A binder for this XRE family transcriptional regulator from Chromobacterium faces a mixed chemical problem: the site combines charged and polar groups, oily helix surfaces and an exposed strand, and each needs a suitable partner. Every structure and binding effect here is a computational prediction, with no experimental measurement behind it.

Target: MENKDIRRANLGRLINEYGTIRALADVVDTAPNYISEIKNGVRDMGHKLARKIEERTGKQSGWLDQLQEDDMSSDDVIVASSIDELAEKIGELETEKLHSLIAKALELHGRKKAT

Starting binder, our first lead: SMEEELKRALAEEALAYYKSRGLEARAEIYEEDGASVVEVKAKREMSVFILKGNTLIFKFIKKQ

Predicted complex (target, then binder):
Amino acid sequence: MENKDIRRANLGRLINEYGTIRALADVVDTAPNYISEIKNGVRDMGHKLARKIEERTGKQSGWLDQLQEDDMSSDDVIVASSIDELAEKIGELETEKLHSLIAKALELHGRKKAT
Amino acid sequence: SMEEELKRALAEEALAYYKSRGLEARAEIYEEDGASVVEVKAKREMSVFILKGNTLIFKFIKKQ
Repeated sequence: MENKDIRRANLGRLINEYGTIRALADVVDTAPNYISEIKNGVRDMGHKLARKIEERTGKQSGWLDQLQEDDMSSDDVIVASSIDELAEKIGELETEKLHSLIAKALELHGRKKAT
Repeated sequence: SMEEELKRALAEEALAYYKSRGLEARAEIYEEDGASVVEVKAKREMSVFILKGNTLIFKFIKKQ
């Protein structure tokens, strides 16, 4: 597997970790279209960008160049059988509960990403 | 629609969360890869809600 293929795969892992291309692009201070082009194989990720992405996402230098085992992302997920059921489940999250979920997740995420 | 109401409610709650902490934040709703996304960004933090069909995924991010 060539280094460009390793970097593209690891970029995909980061996109999943941050949820969307736009969210990752904002964190790494890079144009979303540029991230999308690398993800889709239109363009290769260069060394300078790789080091910047690692720094911005709190990964060790060289992380993008290493073969990775699949990581389990800890997502909060609400699953429903219909949009109406999903709305009901979300409505059962009082403002206090939703704010507590956001606060807890941001605290844990900040500790993992601070370095 | 119910989906639009859900997206609006999520944006409003996350905006209120950041406002309660004295943070300015802005919300944006967009589509990516067949999913509706509600993104609420403050200076160093963001909330991302991803609606895929009848499933909601949460991502909460703190920047350095």

Mutations always refer to the binder.

## Step 1: E13A

Problem: E13, in the binder's helix, has no steady target contact. Would ordering E13A be expected to give a better binder?

Solution: Yes, a better predicted binder, and it becomes the current lead. A13 packs against target L101, whose oily side chain probably suits a methyl group better than a carboxylate.

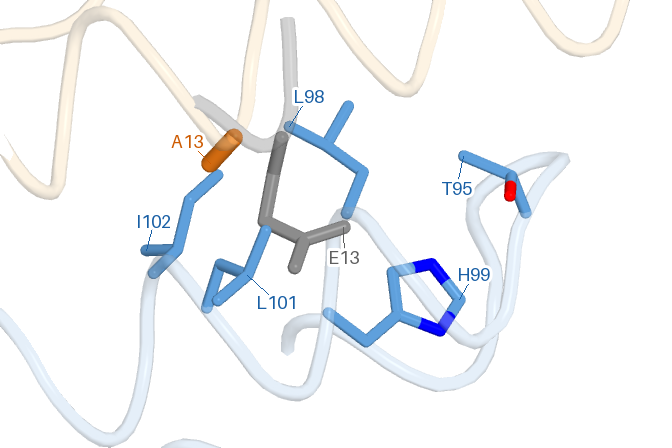
E13A near target L98, L101 and I102, with the old side chain gray, the new one orange and target residues blue. Dashes in these pictures mark polar contacts in a single prediction; the description keeps to bonds found in a majority of the models.

## Step 2: L6D+I57D

Problem: Helix residue L6 rests on target H109, and strand residue I57 on V77. Is L6D+I57D an upgrade?

Solution: No, a predicted downgrade. The pose shifts and both aspartates merely graze the target. Replacing nonpolar packing with charge is probably costly, though neither mutation is isolated.

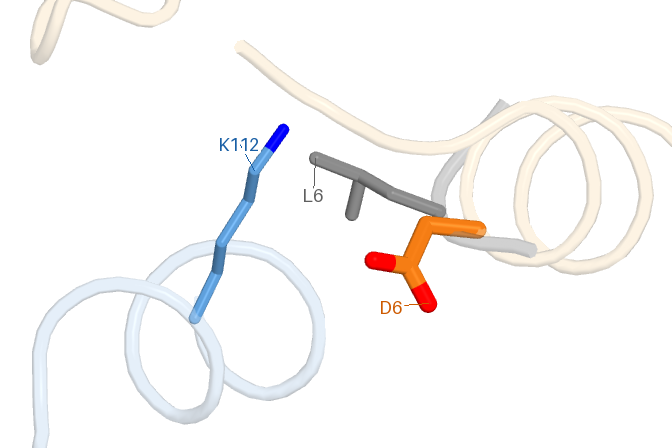
L6D near target K112, with the old binder overlaid on the new pose.

## Step 3: A9N

Problem: Helix residue A9 sits against target A105. Would you expect A9N to destabilise the complex?

Solution: Yes, the complex is predicted to be destabilised. No reliable pose emerges, so crowding by the larger, polar asparagine is only a guess.

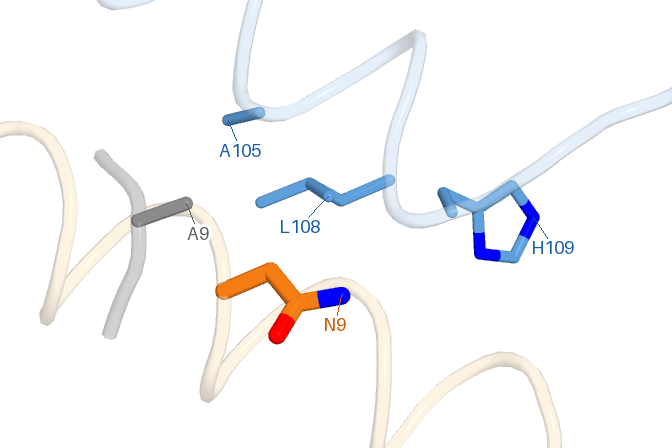
A9N with target A105, L108 and H109.

## Step 4: M2N+E39Q

Problem: Helix residue M2 has no steady contact in the current lead, while strand residue E39 skims target T20, R22 and A23. With M2N+E39Q, would predicted binding suffer?

Solution: No, it would improve, and both mutations carry forward. N2 brushes target I83, while Q39 packs against A23 and hydrogen-bonds to D26. An amide plausibly suits that acidic neighbour better than glutamate, but the pair shares the credit.

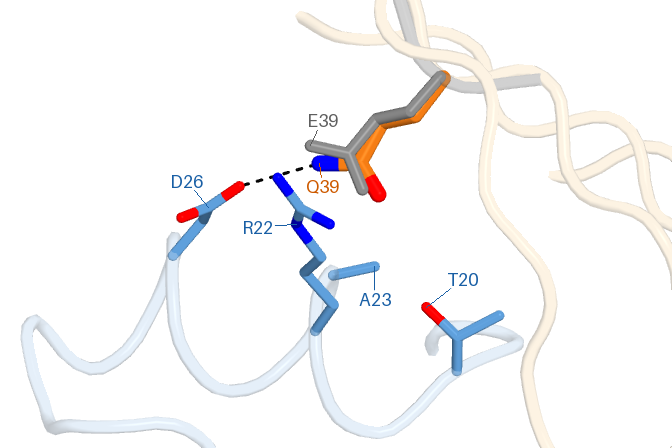
E39Q with target A23 and D26, the old binder overlaid on the new pose.

## Step 5: F58K

Problem: F58, on the binder's last strand, contacts target L98, H99 and I102. True or false: F58K changes predicted binding very little.

Solution: False; it deteriorates. K58 hydrogen-bonds to target H99 and the D76 backbone but leaves L98 and I102. A charge may be unwelcome beside this largely nonpolar patch.

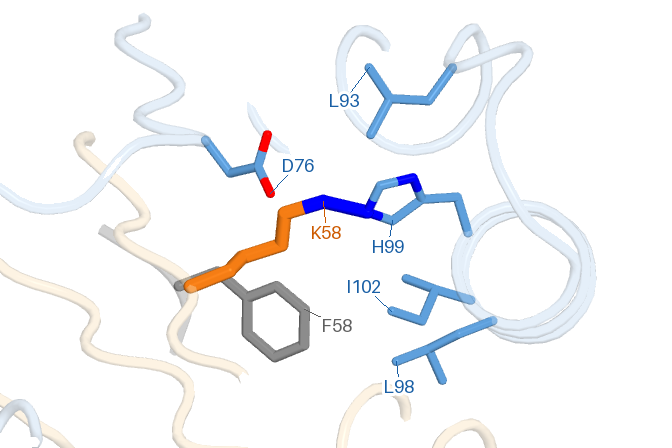
F58K with target D76, L98, H99 and I102.

## Step 6: F49V

Problem: Strand residue F49 leans on target I102. Does F49V improve modelled binding?

Solution: No; it is neither better nor worse, so the current lead stays. V49 has no steady contact, suggesting that the ring's packing contributes little.

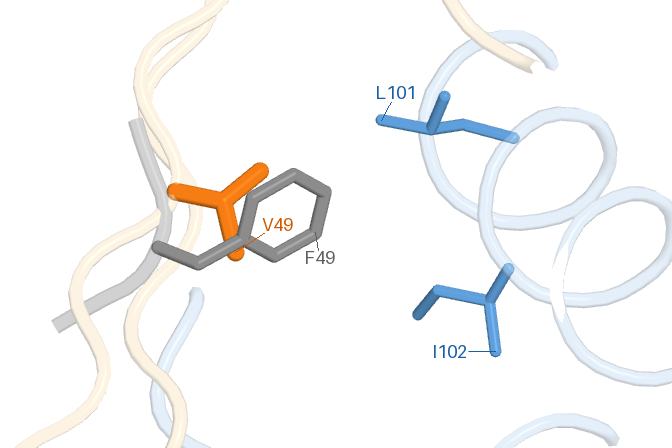
F49V with target L101 and I102.

## Step 7: K62P

Problem: K62, at the end of the last strand, makes no lasting target contact. Would ordering K62P be expected to give a better binder?

Solution: Yes, a better predicted binder, which becomes the current lead. P62 makes no lasting contact either, so contacts cannot explain the gain. Proline may stiffen the tail.

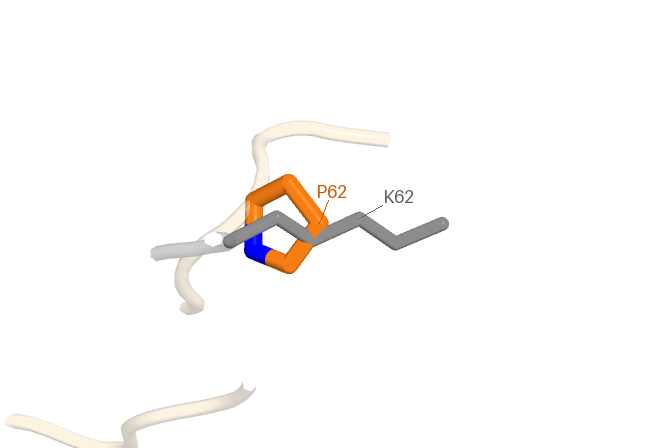
K62P, with the old binder overlaid on the new pose and no target residue close enough to draw.

## Step 8: I61V

Problem: Strand residue I61 lies against target Y18. Is I61V an upgrade?

Solution: No, more of a predicted sidegrade, and I61 stays. Valine still reaches Y18, so the extra carbon seems dispensable.

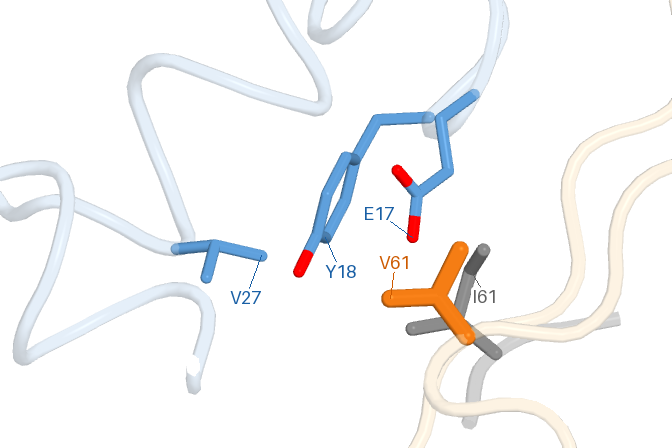
I61V with target E17, Y18 and V27.

## Step 9: Y30H

Problem: Y30, on the first strand, hydrogen-bonds to target T20 and packs against R22. Would you expect Y30H to destabilise the complex?

Solution: Yes, severe destabilisation is predicted. The pose is too uncertain to interpret, but the shorter histidine may be unable to replace tyrosine's hydroxyl and broad ring.

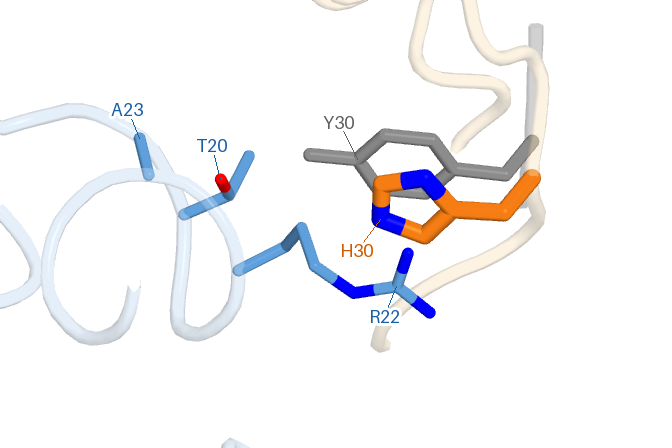
Y30H with target T20, R22 and A23.

## Step 10: V48L+K59Q

Problem: Strand residue V48 grazes target Y18, T20 and A23. K59 hydrogen-bonds to the target's N16 backbone, packs along E17 to G19 and forms a salt bridge with D75. With V48L+K59Q, would predicted binding suffer?

Solution: Yes, badly. L48 packs against target T20 and A23, and Q59 bonds to the backbone of N16, E17 and G19. However, the salt bridge disappears, as does backbone pairing with target I78 and A80. Those losses probably outweigh the gains, though either mutation could be responsible.

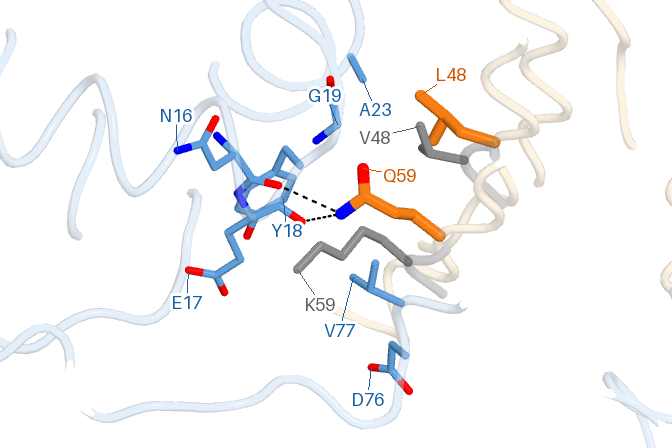
V48L+K59Q with target N16, E17, G19, A23 and V77.

## Step 11: E3D+Q64H

Problem: Helix residue E3 only brushes target I83, and terminal Q64 only brushes E96. True or false: E3D+Q64H changes predicted binding very little.

Solution: False; it deteriorates. D3 has no steady contact and H64 settles against target T57, changes that offer no clear explanation.

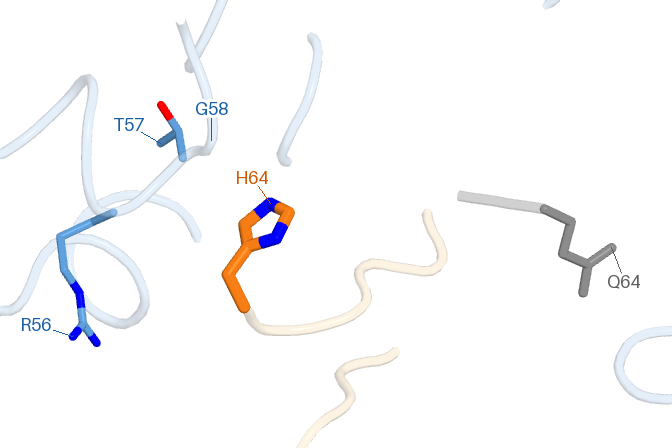
Q64H with target R56, T57 and G58, the old binder overlaid on the new pose.

## Step 12: Y17E

Problem: Helix residue Y17 covers target L98 and L101. Does Y17E improve modelled binding?

Solution: No, it is a regression. E17 retains only L101, and a carboxylate is probably a poor substitute for an aromatic ring beside leucines.

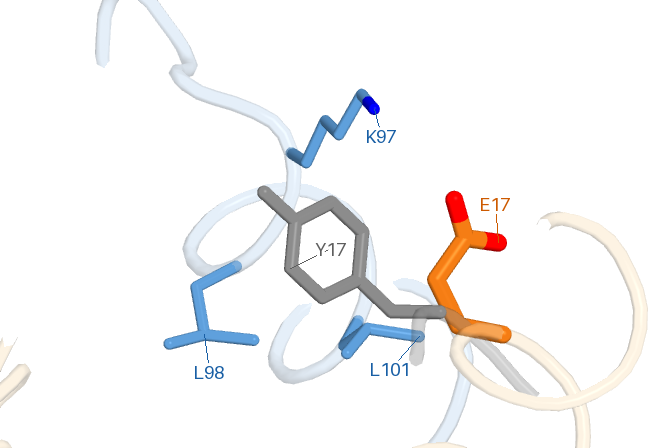
Y17E with target K97, L98 and L101.

## Step 13: F58L+K63L

Problem: F58 now pairs with the target's D76 backbone and touches D76, I78, H99 and I102. Tail residue K63 has no steady partner. Would ordering F58L+K63L be expected to give a better binder?

Solution: Yes, a better predicted binder, and both mutations enter the current lead. L58 keeps target D76 and I78, while L63 finds V27. The pose shifts, bringing binder L6 onto target I90 and giving binder Y17 a backbone hydrogen bond to H99. Nonpolar packing may fit better this way, but neither mutation can be credited alone.

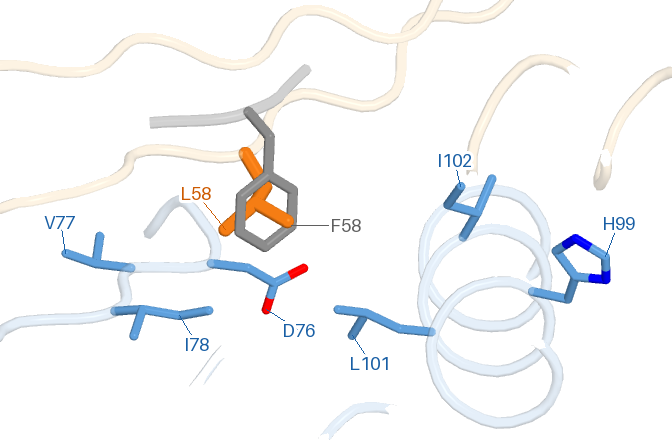
F58L with target D76, I78, H99 and I102.

## Step 14: L6N

Problem: L6 now nestles against target L86, A87 and I90. Is L6N an upgrade?

Solution: No, a predicted downgrade. The pose shifts and N6 hydrogen-bonds to target H109 instead. Together with the earlier aspartate, this suggests that position 6 prefers a nonpolar side chain.

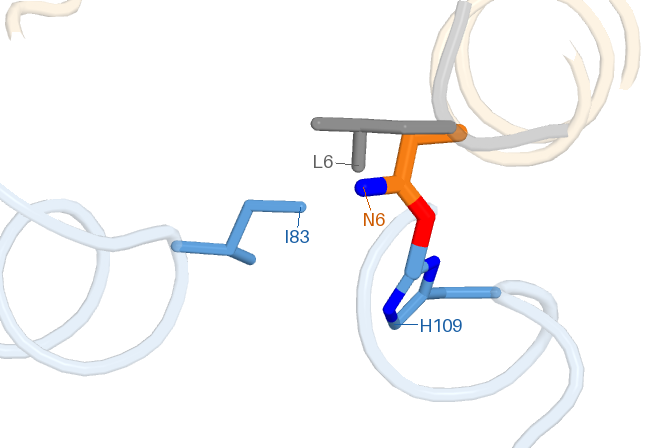
L6N with target I83 and H109, the old binder overlaid on the new pose.

## Step 15: G53A+F60M

Problem: Loop residue G53 skims target I83, while strand residue F60 spans L101, I102, A105 and L106. Would you expect G53A+F60M to destabilise the complex?

Solution: Yes, destabilisation is predicted. A53 grazes target A80, and M60 keeps only L101. Losing the ring's coverage is a plausible cause, although alanine could also strain the loop.

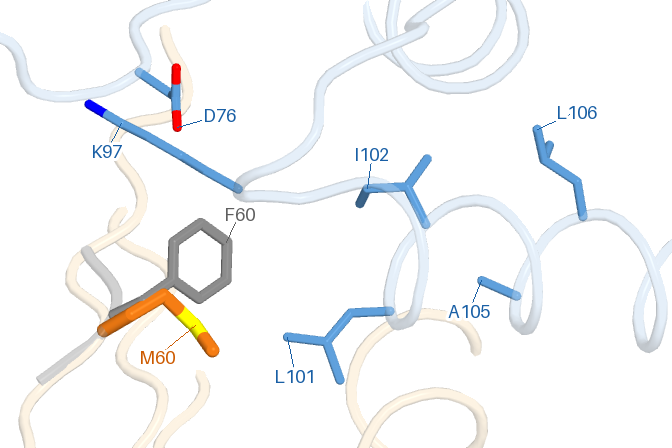
F60M with target L101, I102, A105 and L106.

## Step 16: N2Y+L56W

Problem: N2 now hydrogen-bonds to target D84. Strand residue L56 pairs with the target's I78 backbone and packs against I78, L86 and I90. With N2Y+L56W, would predicted binding suffer?

Solution: Yes, it would. In a shifted pose, Y2 loses target D84, and W56 keeps L86 but loses the backbone pairing. Tryptophan may be too bulky, though its effect is not isolated.

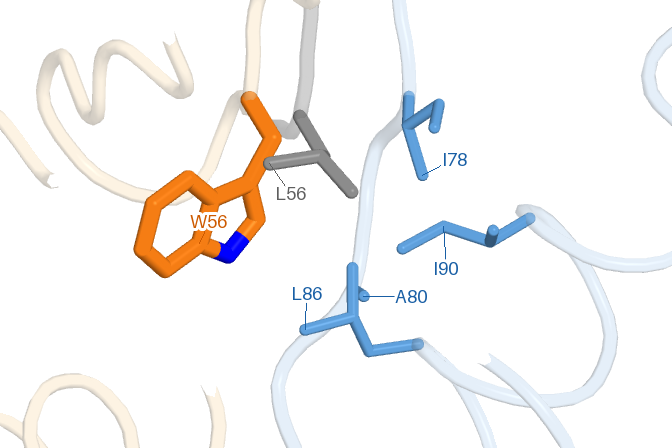
L56W with target I78, L86 and I90.

## Step 17: A16L+L56T

Problem: Helix residue A16 just reaches target H99, and L56 sits against I78, L86 and I90. True or false: A16L+L56T changes predicted binding very little.

Solution: False; it deteriorates sharply. The pose shifts and L16 brushes target L101. T56 preserves backbone pairing but packs only against L86. Threonine may be too small and polar, although A16L could contribute.

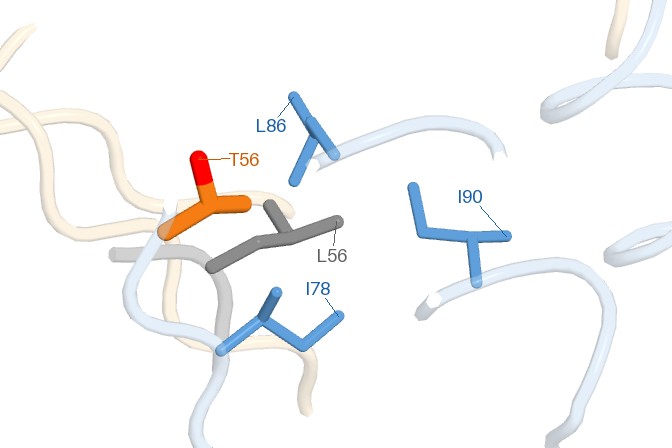
L56T with target I78, L86 and I90.

## Step 18: E32I

Problem: Strand residue E32 lies against target T20 and I21 and hydrogen-bonds to the backbone of I21 and R22. Does E32I improve modelled binding?

Solution: No, it is a large regression, with no trustworthy pose. Glutamate probably caps the exposed backbone NH groups at the start of this target helix, which isoleucine's side chain cannot do.

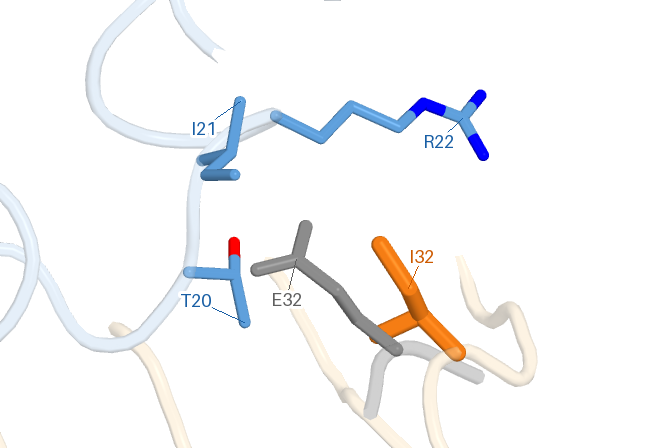
E32I with target T20, I21 and R22.

## What this target wants

The best design comes from step 13 and carries M2N+E13A+E39Q+F58L+K62P+K63L. It has a confidently modelled interface and is predicted to bind far better than the starting binder.

Final binder: SNEEELKRALAEAALAYYKSRGLEARAEIYEEDGASVVQVKAKREMSVFILKGNTLILKFIPLQ

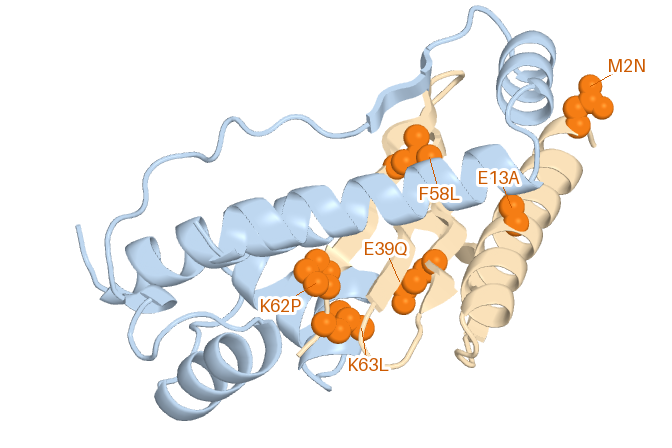
The final complex, with the target pale blue, the binder pale orange and side chains that differ from the start as orange spheres.

The predictions favor precise polar partners around target T20 to D26: binder Y30 for T20, E32 for the helix backbone, and probably Q39 for D26. They also favor keeping K59 near target D75 and preserving backbone pairing from binder N54, L56 and L58 to target A80, I78 and D76.

Elsewhere they favor well-fitted nonpolar side chains: binder L6 and L56 against target L86 and I90, aromatic Y17 and F60 along the helix containing I102, and alanines at 9 and 13. Binder L58 and L63 help as a pair, P62 helps for unclear reasons, and positions 49 and 61 tolerate valine. The predictions argue against replacing Y30 or E32, placing charged or polar groups on the oily patches and, more tentatively, making position 56 much larger or smaller.